Designing a nanobody against a Cytophagales response regulatory domain

The target is a response regulatory domain-containing protein from Cytophagales, possibly one domain of a longer chain: MSAKYQHILVVDDDKTFIYLNYKLLSKITGCKKILLKMSGVTALQYLEECDQAQDFPDLISMDWNMPLGNGNDFLEEYSKKFYQKYPGTKVVIISGVTSEIQSEHIKKYEFVIGFLPKPVNEQTLASVIL

The starting binder is a nanobody of 125 residues: QVQLVESGGGLVQTGGSLRLSCAASGRTFILRTMGWFRQAPGKEREFVSSINLRGGVTFYANSVKGRFTISRDNAKNTVYLQMNSLKAEDTAVYYCAAAKIAIGPVDLQSLYDYWGQGTQVTVSS

This is the structural model for those sequences.
């Protein structure tokens, strides 16, 4: 199926990487609804709106190394607020620096399906989301 | 919960071949990454190879590229490592490893959720 994902959220505070991820995801998935947010705070706000509108993302691609809004960890807030209602939504973590500390945080969350280093490419991104 | 059981290890002469197998059992979820690590006496455990869920993306340590081939059979929940042109430096305990997530940093051992008990491979001259 060429449209496996119907609604994708990309979260990355780097304009260059966010547009690269957008173009790769669009090419790989054919998804017509890909939303871009440049912070964890605006991403969580968007997800609240999606919940209210009953049109919630199928996939979230997020950069690990972003400033948190009011200091909260995006994954912790996401897990608390949305995971139980939307257990089918998948999260992919992308990071410029990979470490043992990140792996401990990532392993906590069943909704995380992949962990990729920057830069991403078509082959490695497809290997995670398809 | 999940158990990984390696087989196929043994003693082989330099230039020889072995095929390792690792069967996964007891799982209730998808193992998106499966792979092999090895530990020689007195050394740290090191990455050898990994394969994604669909089998189309593989990774290899530089020391084994061209000699080792990883594959998986999802119907049998089994991953294989075909080891050709074996060298004395390949002597190690080989460990099967698996993760619920797709791992981009393939050598980051903390991302692997499950580990086998290991199988000994000895390469003699």
């Amino acid at each position: 199926m060429s449209a496996k994902y119907q609604h994708i959220l990309v979260v990355d505070d780097d304009k260059t990487f966010i547009y690269l991820n957008y173009k790769l995801l669009s090419k790989i998935t054919g998804c017509k609804k890909i939303l871009l947010k440049m912070s964890g705070v605006t991403a969580l706000q968007y997800l609240e709106e999606c919940d209210q509108a009953q049109d919630f993302p199928d996939l979230i691609s997020m950069d690990w190394n972003m400033p948190l809004g009011n200091g909260n960890d995006f994954l912790e807030e996401y897990s608390k607020k949305f995971y139980q209602k939307y257990p089918g939504t998948k999260v992919v973590i992308i990071s410029g620096v990979t470490s043992e500390i990140q792996s401990e945080h990532i392993k906590k969350y069943e909704f995380v399906i992949g962990f990729l280093p920057k830069p991403v490419n078509e082959q490695t991104l497809a290997s995670v989301i398809l | 919960q999940v158990q990984l059981v390696e087989s196929g290890g043994g003693l082989v002469q330099t230039g020889g071949s072995l095929r390792l197998s690792c069967a996964a059992s007891g799982r209730t979820f998808i193992l998106r990454t499966m792979g092999w690590f090895r530990q020689a006496p007195g050394k740290e455990r090191e990455f050898v190879s990994s394969i994604n869920l669909r089998g189309g993306v593989t990774f290899y340590a530089n020391s084994v590229k061209g000699r080792f081939t990883i594959s998986r059979d999802n119907a049998k929940n089994t991953v294989y490592l075909q080891m050709n042109s074996l060298k004395a430096e390949d002597t190690a305990v080989y460990y099967c490893a698996a993760a619920k997530i797709a791992i981009g940093p393939v050598d980051l051992q903390s991302l692997y959720d499950y580990w086998g008990q290991g199988t000994q491979v000895t390469v003699s001259s």

The target site centres on a strand containing Gly114, Phe115, Leu116 and Pro117, preceded by Ile113. Nearby lie a helix carrying Ser103, Ile106 and Lys107, and another carrying Gln123, Thr124, Ser127 and Val128. The binder approaches mainly through its CDR3 loop, with help from CDR1 and CDR2. Numbering runs sequentially along each chain, without an antibody scheme.

All structures and binding outcomes here are computational predictions, and none has been measured. Each candidate makes replacements in the binder and is compared with the parent sequence, the best design up to that point.

The first candidate changes Arg32 to Tyr in CDR1 and Leu108 to Trp in CDR3. Computed binding goes down sharply. In the parent, Arg32 rests on target Ile113, and Leu108 on target Ser99 and Glu100. The candidate has no reliable pose, so although the bulky rings may be hard to accommodate, neither can be singled out.

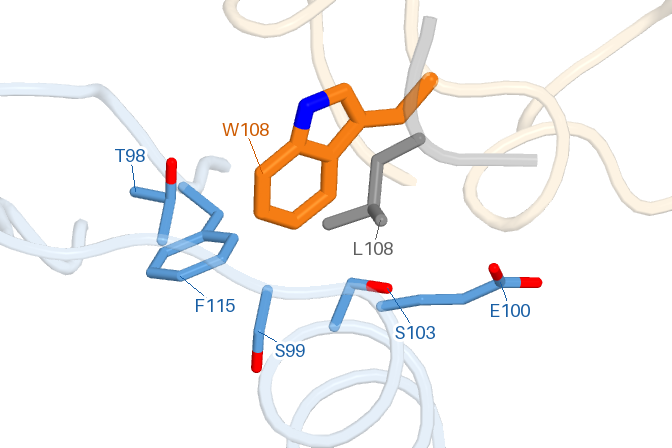
Leu108 to Trp near target Ser99, Glu100 and Phe115, with the old side chain gray, the new one orange and target residues blue. Dashes in these pictures mark polar contacts in a single prediction; the description keeps to bonds found in a majority of the models.

Changing Arg32 to Val alone is predicted to weaken binding. The short valine does not keep the contact with target Ile113, and binder Asn52 and Val57 both come away from target Ser127. The effect thus reaches CDR2, though the contacts do not establish which loss matters.

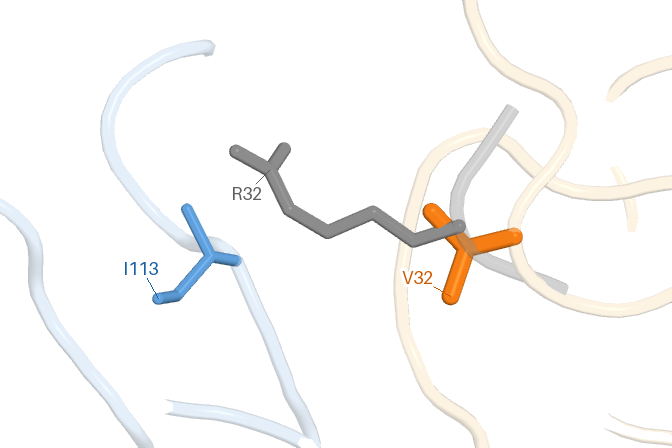
Arg32 to Val beside target Ile113.

With Leu108 to Ala, the modelled interaction gets weaker. Leucine's contacts with target Ser99 and Glu100 disappear, as does the hydrogen bond from binder Ser110 to that glutamate. A methyl group is probably too short to support this part of CDR3 against the target.

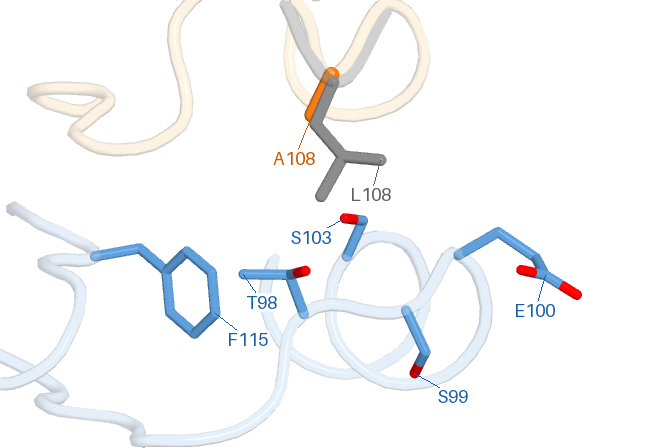
Leu108 to Ala near target Ser99, Glu100 and Ser103.

Next comes Gly104 to Arg in CDR3, which is expected to hurt binding severely. The glycine forms a backbone-to-backbone hydrogen bond with target Phe115, whereas the arginine variant cannot be placed with confidence. Main chains that pair this closely may leave little room for a side chain.

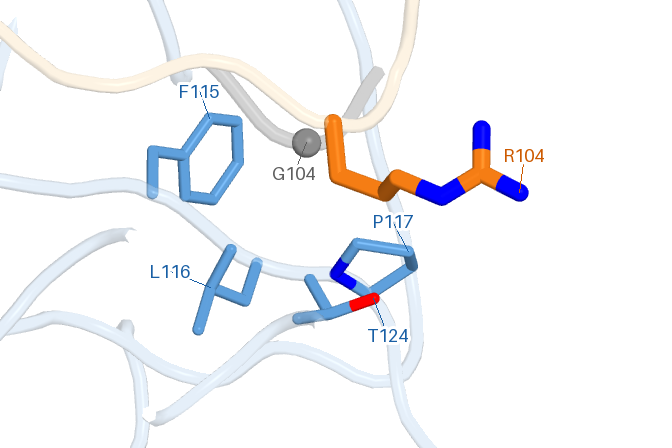
Gly104 to Arg near target Phe115, Leu116, Pro117 and Thr124.

Replacing Arg32 with Glu leaves computed binding about the same. Like valine, glutamate loses touch with target Ile113, so that contact appears dispensable. CDR3 also shifts: binder Pro105 trades target Thr98 and Phe115 for Pro117, while binder Ile101 reaches target Gly114 and binder Val106 reaches target Thr98. These gains may offset the losses. The starting design remains the parent.

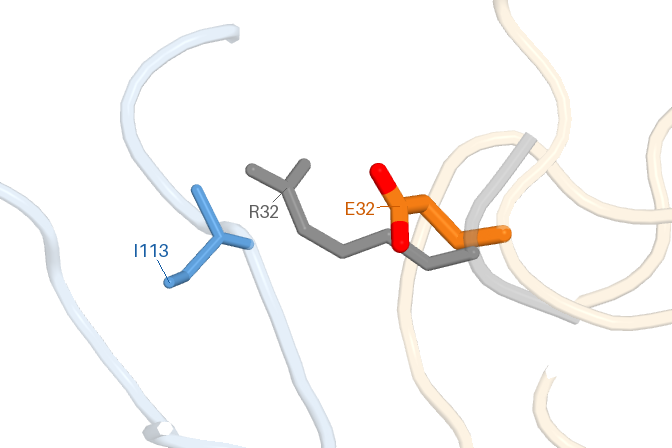
Arg32 to Glu beside target Ile113.

Val57 to Thr in CDR2, together with Ser110 to Tyr in CDR3, makes little difference to the modelled interface. Threonine keeps valine's contact with target Ser127 but not Gln123. Tyrosine gives up serine's hydrogen bond to target Glu100, yet lies against target Ser103 and makes backbone hydrogen bonds with it and Lys107. This looks like an even exchange, and the pair is not kept.

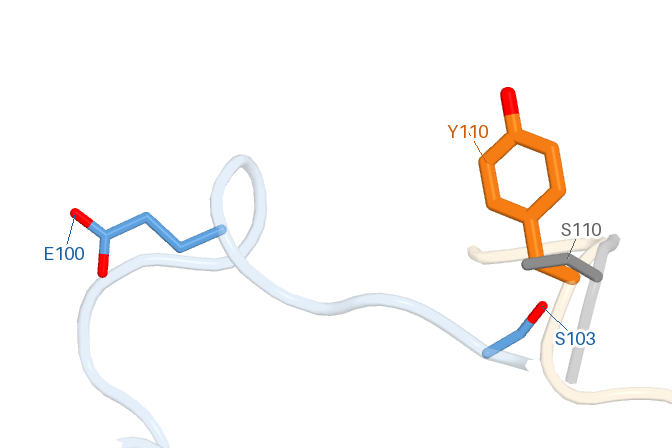
Ser110 to Tyr near target Glu100 and Ser103.

The following candidate changes Ala102 to Ser and Leu111 to Tyr, both in CDR3, and the modelled interface deteriorates greatly. In the parent, Ala102 pairs its backbone with target Ile113 and Phe115 and touches Val128, while Leu111 lies on target Ser103 and Phe115. Both replacements bring hydroxyl groups to partly nonpolar surroundings, which could be costly, but no dependable pose is available to check this.

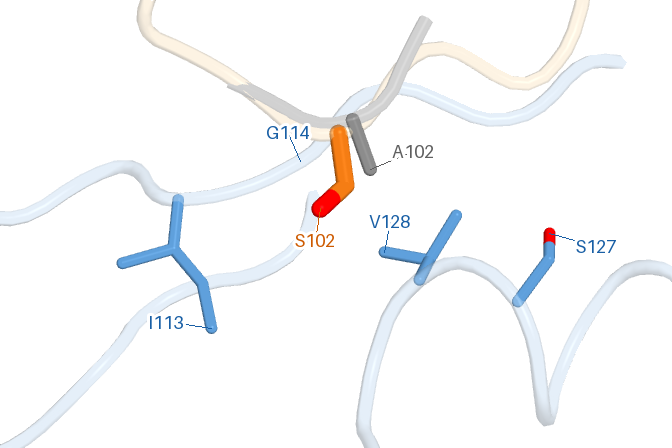
Ala102 to Ser among target Ile113, Gly114, Ser127 and Val128.

Ser110 to Thr with Asp113 to Glu, again in CDR3, is predicted to weaken binding greatly. The serine hydrogen-bonds to target Glu100, Ser103 and Lys107, and the aspartate only grazes that lysine. Both replacements are chemically conservative, yet the candidate finds no convincing pose. The parent's contacts do not explain so large an effect.

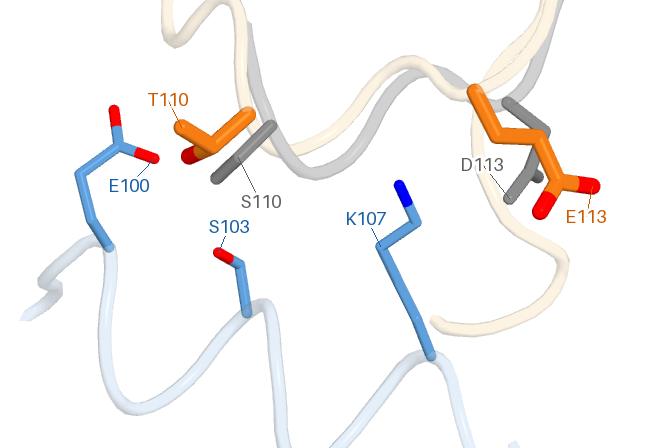
Ser110 to Thr and Asp113 to Glu, laid onto the earlier design's pose near target Glu100, Ser103 and Lys107.

With Pro105 to Phe in CDR3, computed binding goes up. Proline touches target Thr98 and Phe115; phenylalanine keeps both and extends to Ser95, Leu116 and Pro117. Binder Phe59 also gains contact with target Thr124. The broad ring probably covers this largely nonpolar patch more fully, and as the only replacement it can take the credit. This candidate becomes the parent sequence.

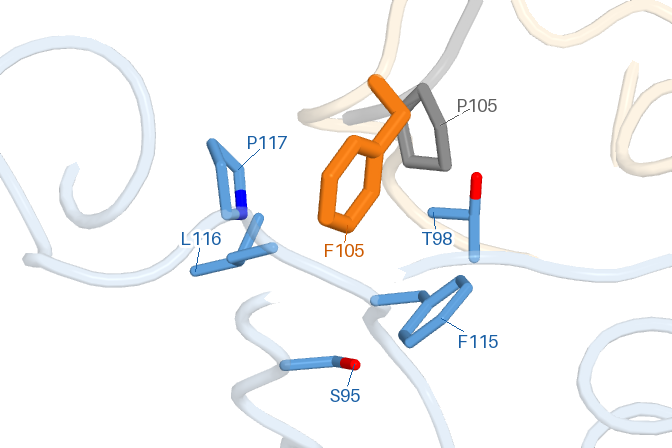
Pro105 to Phe against target Ser95, Thr98, Phe115, Leu116 and Pro117.

Combining Phe59 to Asn in CDR2 with Leu111 to Val is expected to hurt binding. Asparagine loses the ring's contacts with target Gln123 and Thr124, while valine still touches target Ser103 and Phe115. Both side chains shrink, so reduced surface coverage is a plausible cause, although their shares cannot be separated.

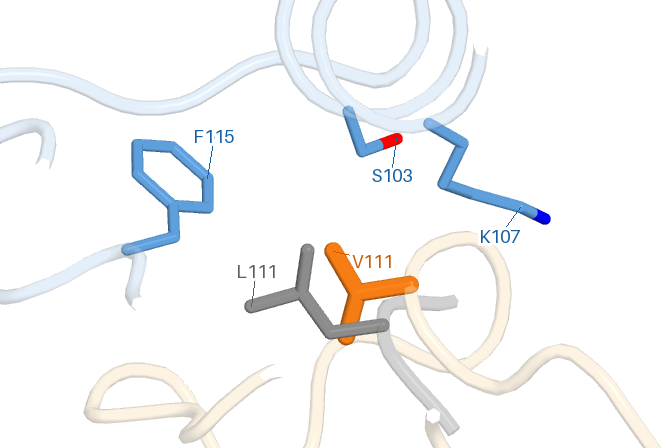
Leu111 to Val near target Ser103, Lys107 and Phe115.

When Phe29 to Ser in CDR1 accompanies Leu111 to Phe, the modelled interaction gets stronger. Binder position 29 has no lasting target contact before or after. Phe111 keeps leucine's contacts with target Ser103 and Phe115 and adds Ile106, while binder Leu108 now meets target Phe115 too. Fuller nonpolar packing is a likely explanation, but an indirect effect of Ser29 cannot be excluded. The gain comes despite binder Asp107 approaching the like charge of target Glu100. Both replacements are carried forward.

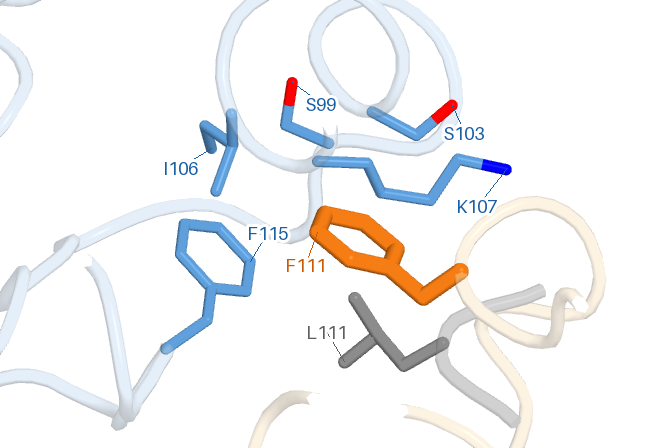
Leu111 to Phe near target Ser103, Ile106, Lys107 and Phe115.

Asn52 to Phe in CDR2, paired with Lys100 to Arg in CDR3, is predicted to strengthen binding. Asparagine only brushes target Thr124 and Ser127, whereas phenylalanine settles onto target Leu116, Thr124 and Val128. Lysine hardly reaches target Lys107, but arginine hydrogen-bonds to the backbone of target Lys107, Tyr109, Glu110 and Val112. Its guanidinium group is well suited to serving several carbonyl oxygens at once. The unfavorable approach of binder Asp107 to target Glu100 also disappears. Either replacement could contribute, and both enter the parent sequence.

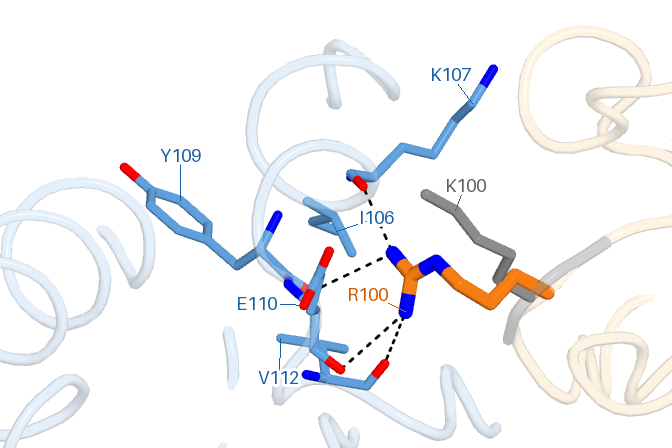
Lys100 to Arg near target Ile106, Lys107, Tyr109, Glu110 and Val112.

For Phe52 to Val with Tyr112 to Glu in CDR3, computed binding falls steeply. Valine abandons the ring's patch and only skims target Ser127. Glutamate gains a backbone hydrogen bond with target Lys107, which tyrosine scarcely touches, but binder Arg100 loses its bonds to target Tyr109, Glu110 and Val112. Losses on both sides of the site probably outweigh the gains.

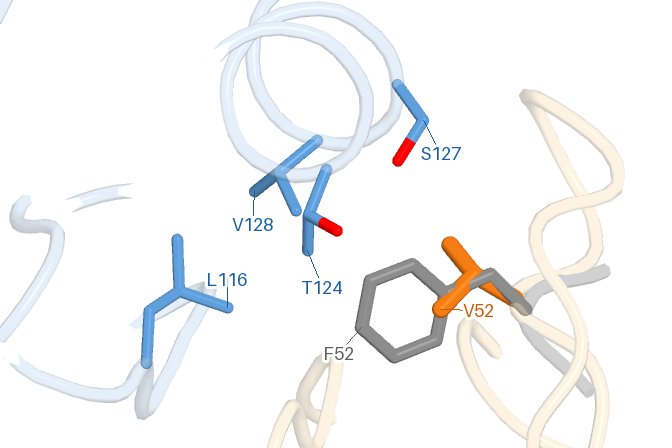
Phe52 to Val near target Leu116, Thr124, Ser127 and Val128.

Changing Ile101 to Thr in CDR3 along with Phe105 to Tyr makes the modelled interaction weaker. Tyrosine keeps most of the ring's packing and adds hydrogen bonds to the backbone of target Ser95 and Leu116. Threonine keeps target Gly114 but loses Lys107, and neighbouring binder Arg100 again lets go of target Tyr109, Glu110 and Val112. Isoleucine may help position the arginine, though this pair does not isolate that role.

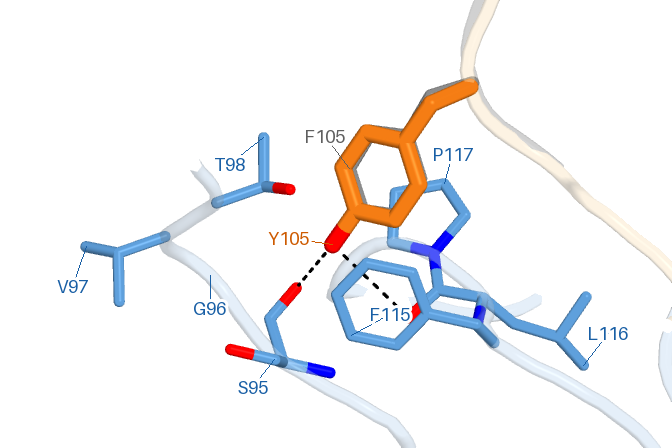
Phe105 to Tyr near target Ser95, Thr98, Phe115, Leu116 and Pro117.

Ile101 to Ala plus Ala102 to Asp is expected to hurt binding substantially. Alanine at 101 exchanges target Lys107 and Gly114 for Ile113, and the same Arg100 bonds vanish, consistent with a supporting role for isoleucine. Aspartate preserves the backbone pairing with target Ile113 and Phe115, but sets a charge against nonpolar target Val128, which may add a penalty for shedding water.

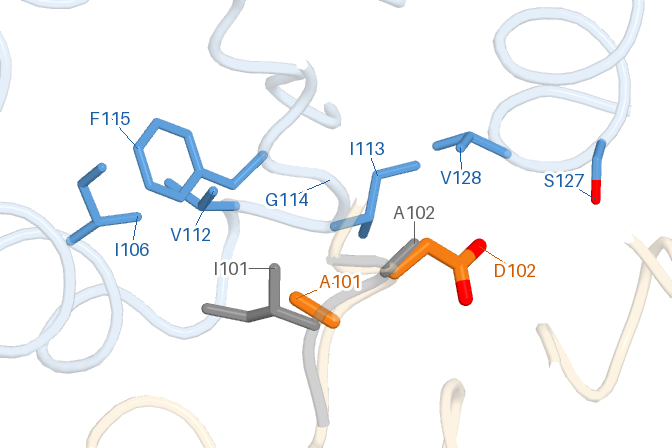
Ala102 to Asp and Ile101 to Ala near target Ile113, Gly114, Phe115 and Val128.

With Phe52 to Tyr and Gly104 to Ser, the modelled interface deteriorates sharply. Tyrosine keeps target Thr124 and Val128 but loses Leu116. Serine retains the backbone bond to target Phe115 and now touches Leu116 and Pro117, while binder Phe105 loses target Ser95. Crowding near the strand would fit the earlier arginine result at 104, but these modest changes do not fully explain the drop.

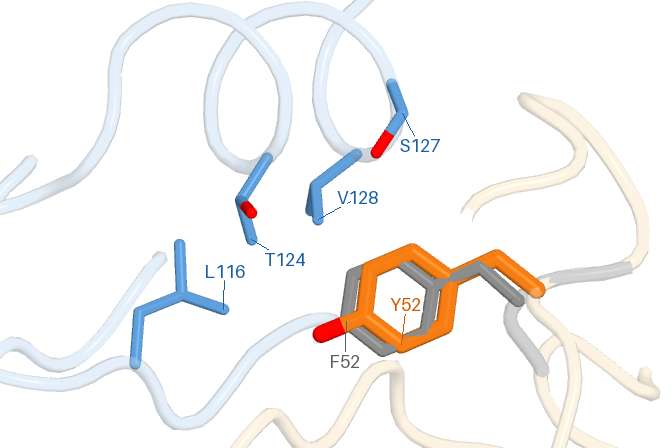
Phe52 to Tyr near target Leu116, Thr124, Ser127 and Val128.

Phe52 to Leu with Arg54 to Ser, both in CDR2, leaves predicted binding essentially unchanged. Leucine makes only glancing contact with the target helix where phenylalanine packs firmly. Serine, however, hydrogen-bonds to the backbone of target Ser127, which arginine only brushes, and binder Gly55 also bonds to that residue. Polar contacts may compensate for the lost packing. The parent stays as it is.

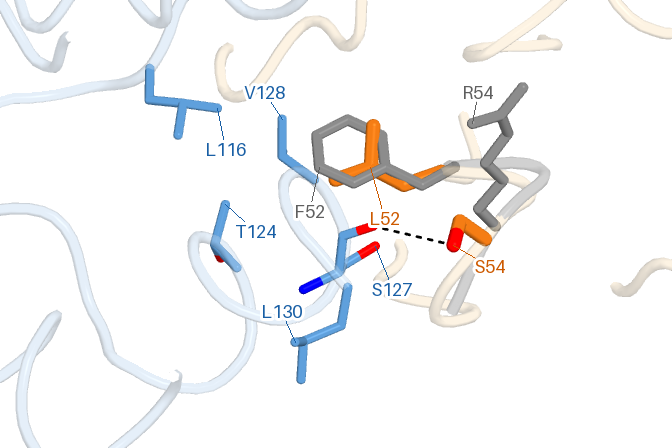
Phe52 to Leu and Arg54 to Ser near target Leu116, Thr124, Ser127, Val128 and Leu130.

For Arg32 to Tyr combined with Val57 to Thr, computed binding goes down. Tyrosine keeps arginine's contact with target Ile113, and threonine exchanges packing on target Gln123 for a hydrogen bond to Ser127. Binder Ser110 shifts its backbone bonding from target Ser103 toward Glu100. These exchanges offer no clear reason for the decline.

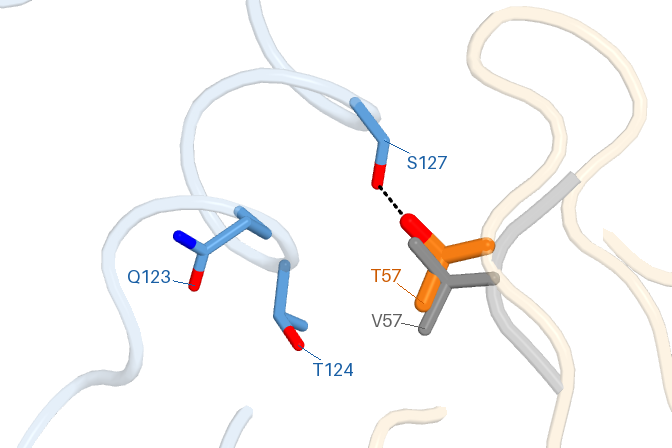
Val57 to Thr near target Gln123, Thr124 and Ser127.

The best design overall carries Phe29 to Ser, Asn52 to Phe, Lys100 to Arg, Pro105 to Phe and Leu111 to Phe. It has a confidently modelled interface and is predicted to bind far more strongly than the starting nanobody. Its sequence is: QVQLVESGGGLVQTGGSLRLSCAASGRTSILRTMGWFRQAPGKEREFVSSIFLRGGVTFYANSVKGRFTISRDNAKNTVYLQMNSLKAEDTAVYYCAAARIAIGFVDLQSFYDYWGQGTQVTVSS

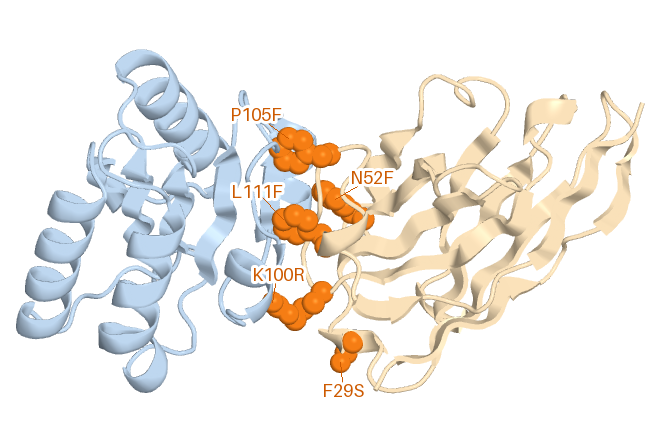
The final complex, with the target pale blue, the binder pale orange and side chains that differ from the start as orange spheres.

For this target, the predictions favor backbone pairing with the strand around Phe115, made by small residues at binder Ala102 and Gly104 and surrounded by nonpolar rings. Binder Phe105 covers the target surface from Ser95 and Thr98 to Pro117, and is the only gain isolated by a single replacement. Binder Phe111 lies against target Ile106 and Phe115, with binder Leu108 also on Phe115. Binder Phe52 covers target Leu116, Thr124 and Val128, although leucine paired with Ser54 does about as well.

On the polar side, the predictions favor binder Arg100 reaching the target backbone between Lys107 and Val112, with Ile101 beside it. Binder Ser110 hydrogen-bonds to target Ser103 and Lys107, and binder Asp113 forms a salt bridge with that lysine.

The predictions argue against arginine at binder position 104, alanine at 108 and valine at 32. Paired replacements also suggest, less certainly, avoiding any side chain at 104, polar ones at 102, smaller ones at 101, and hydroxyls on the rings at 52, 105 and 111. New hydrogen bonds appear in several candidates with weaker computed binding, so each is best weighed against the contacts lost with it.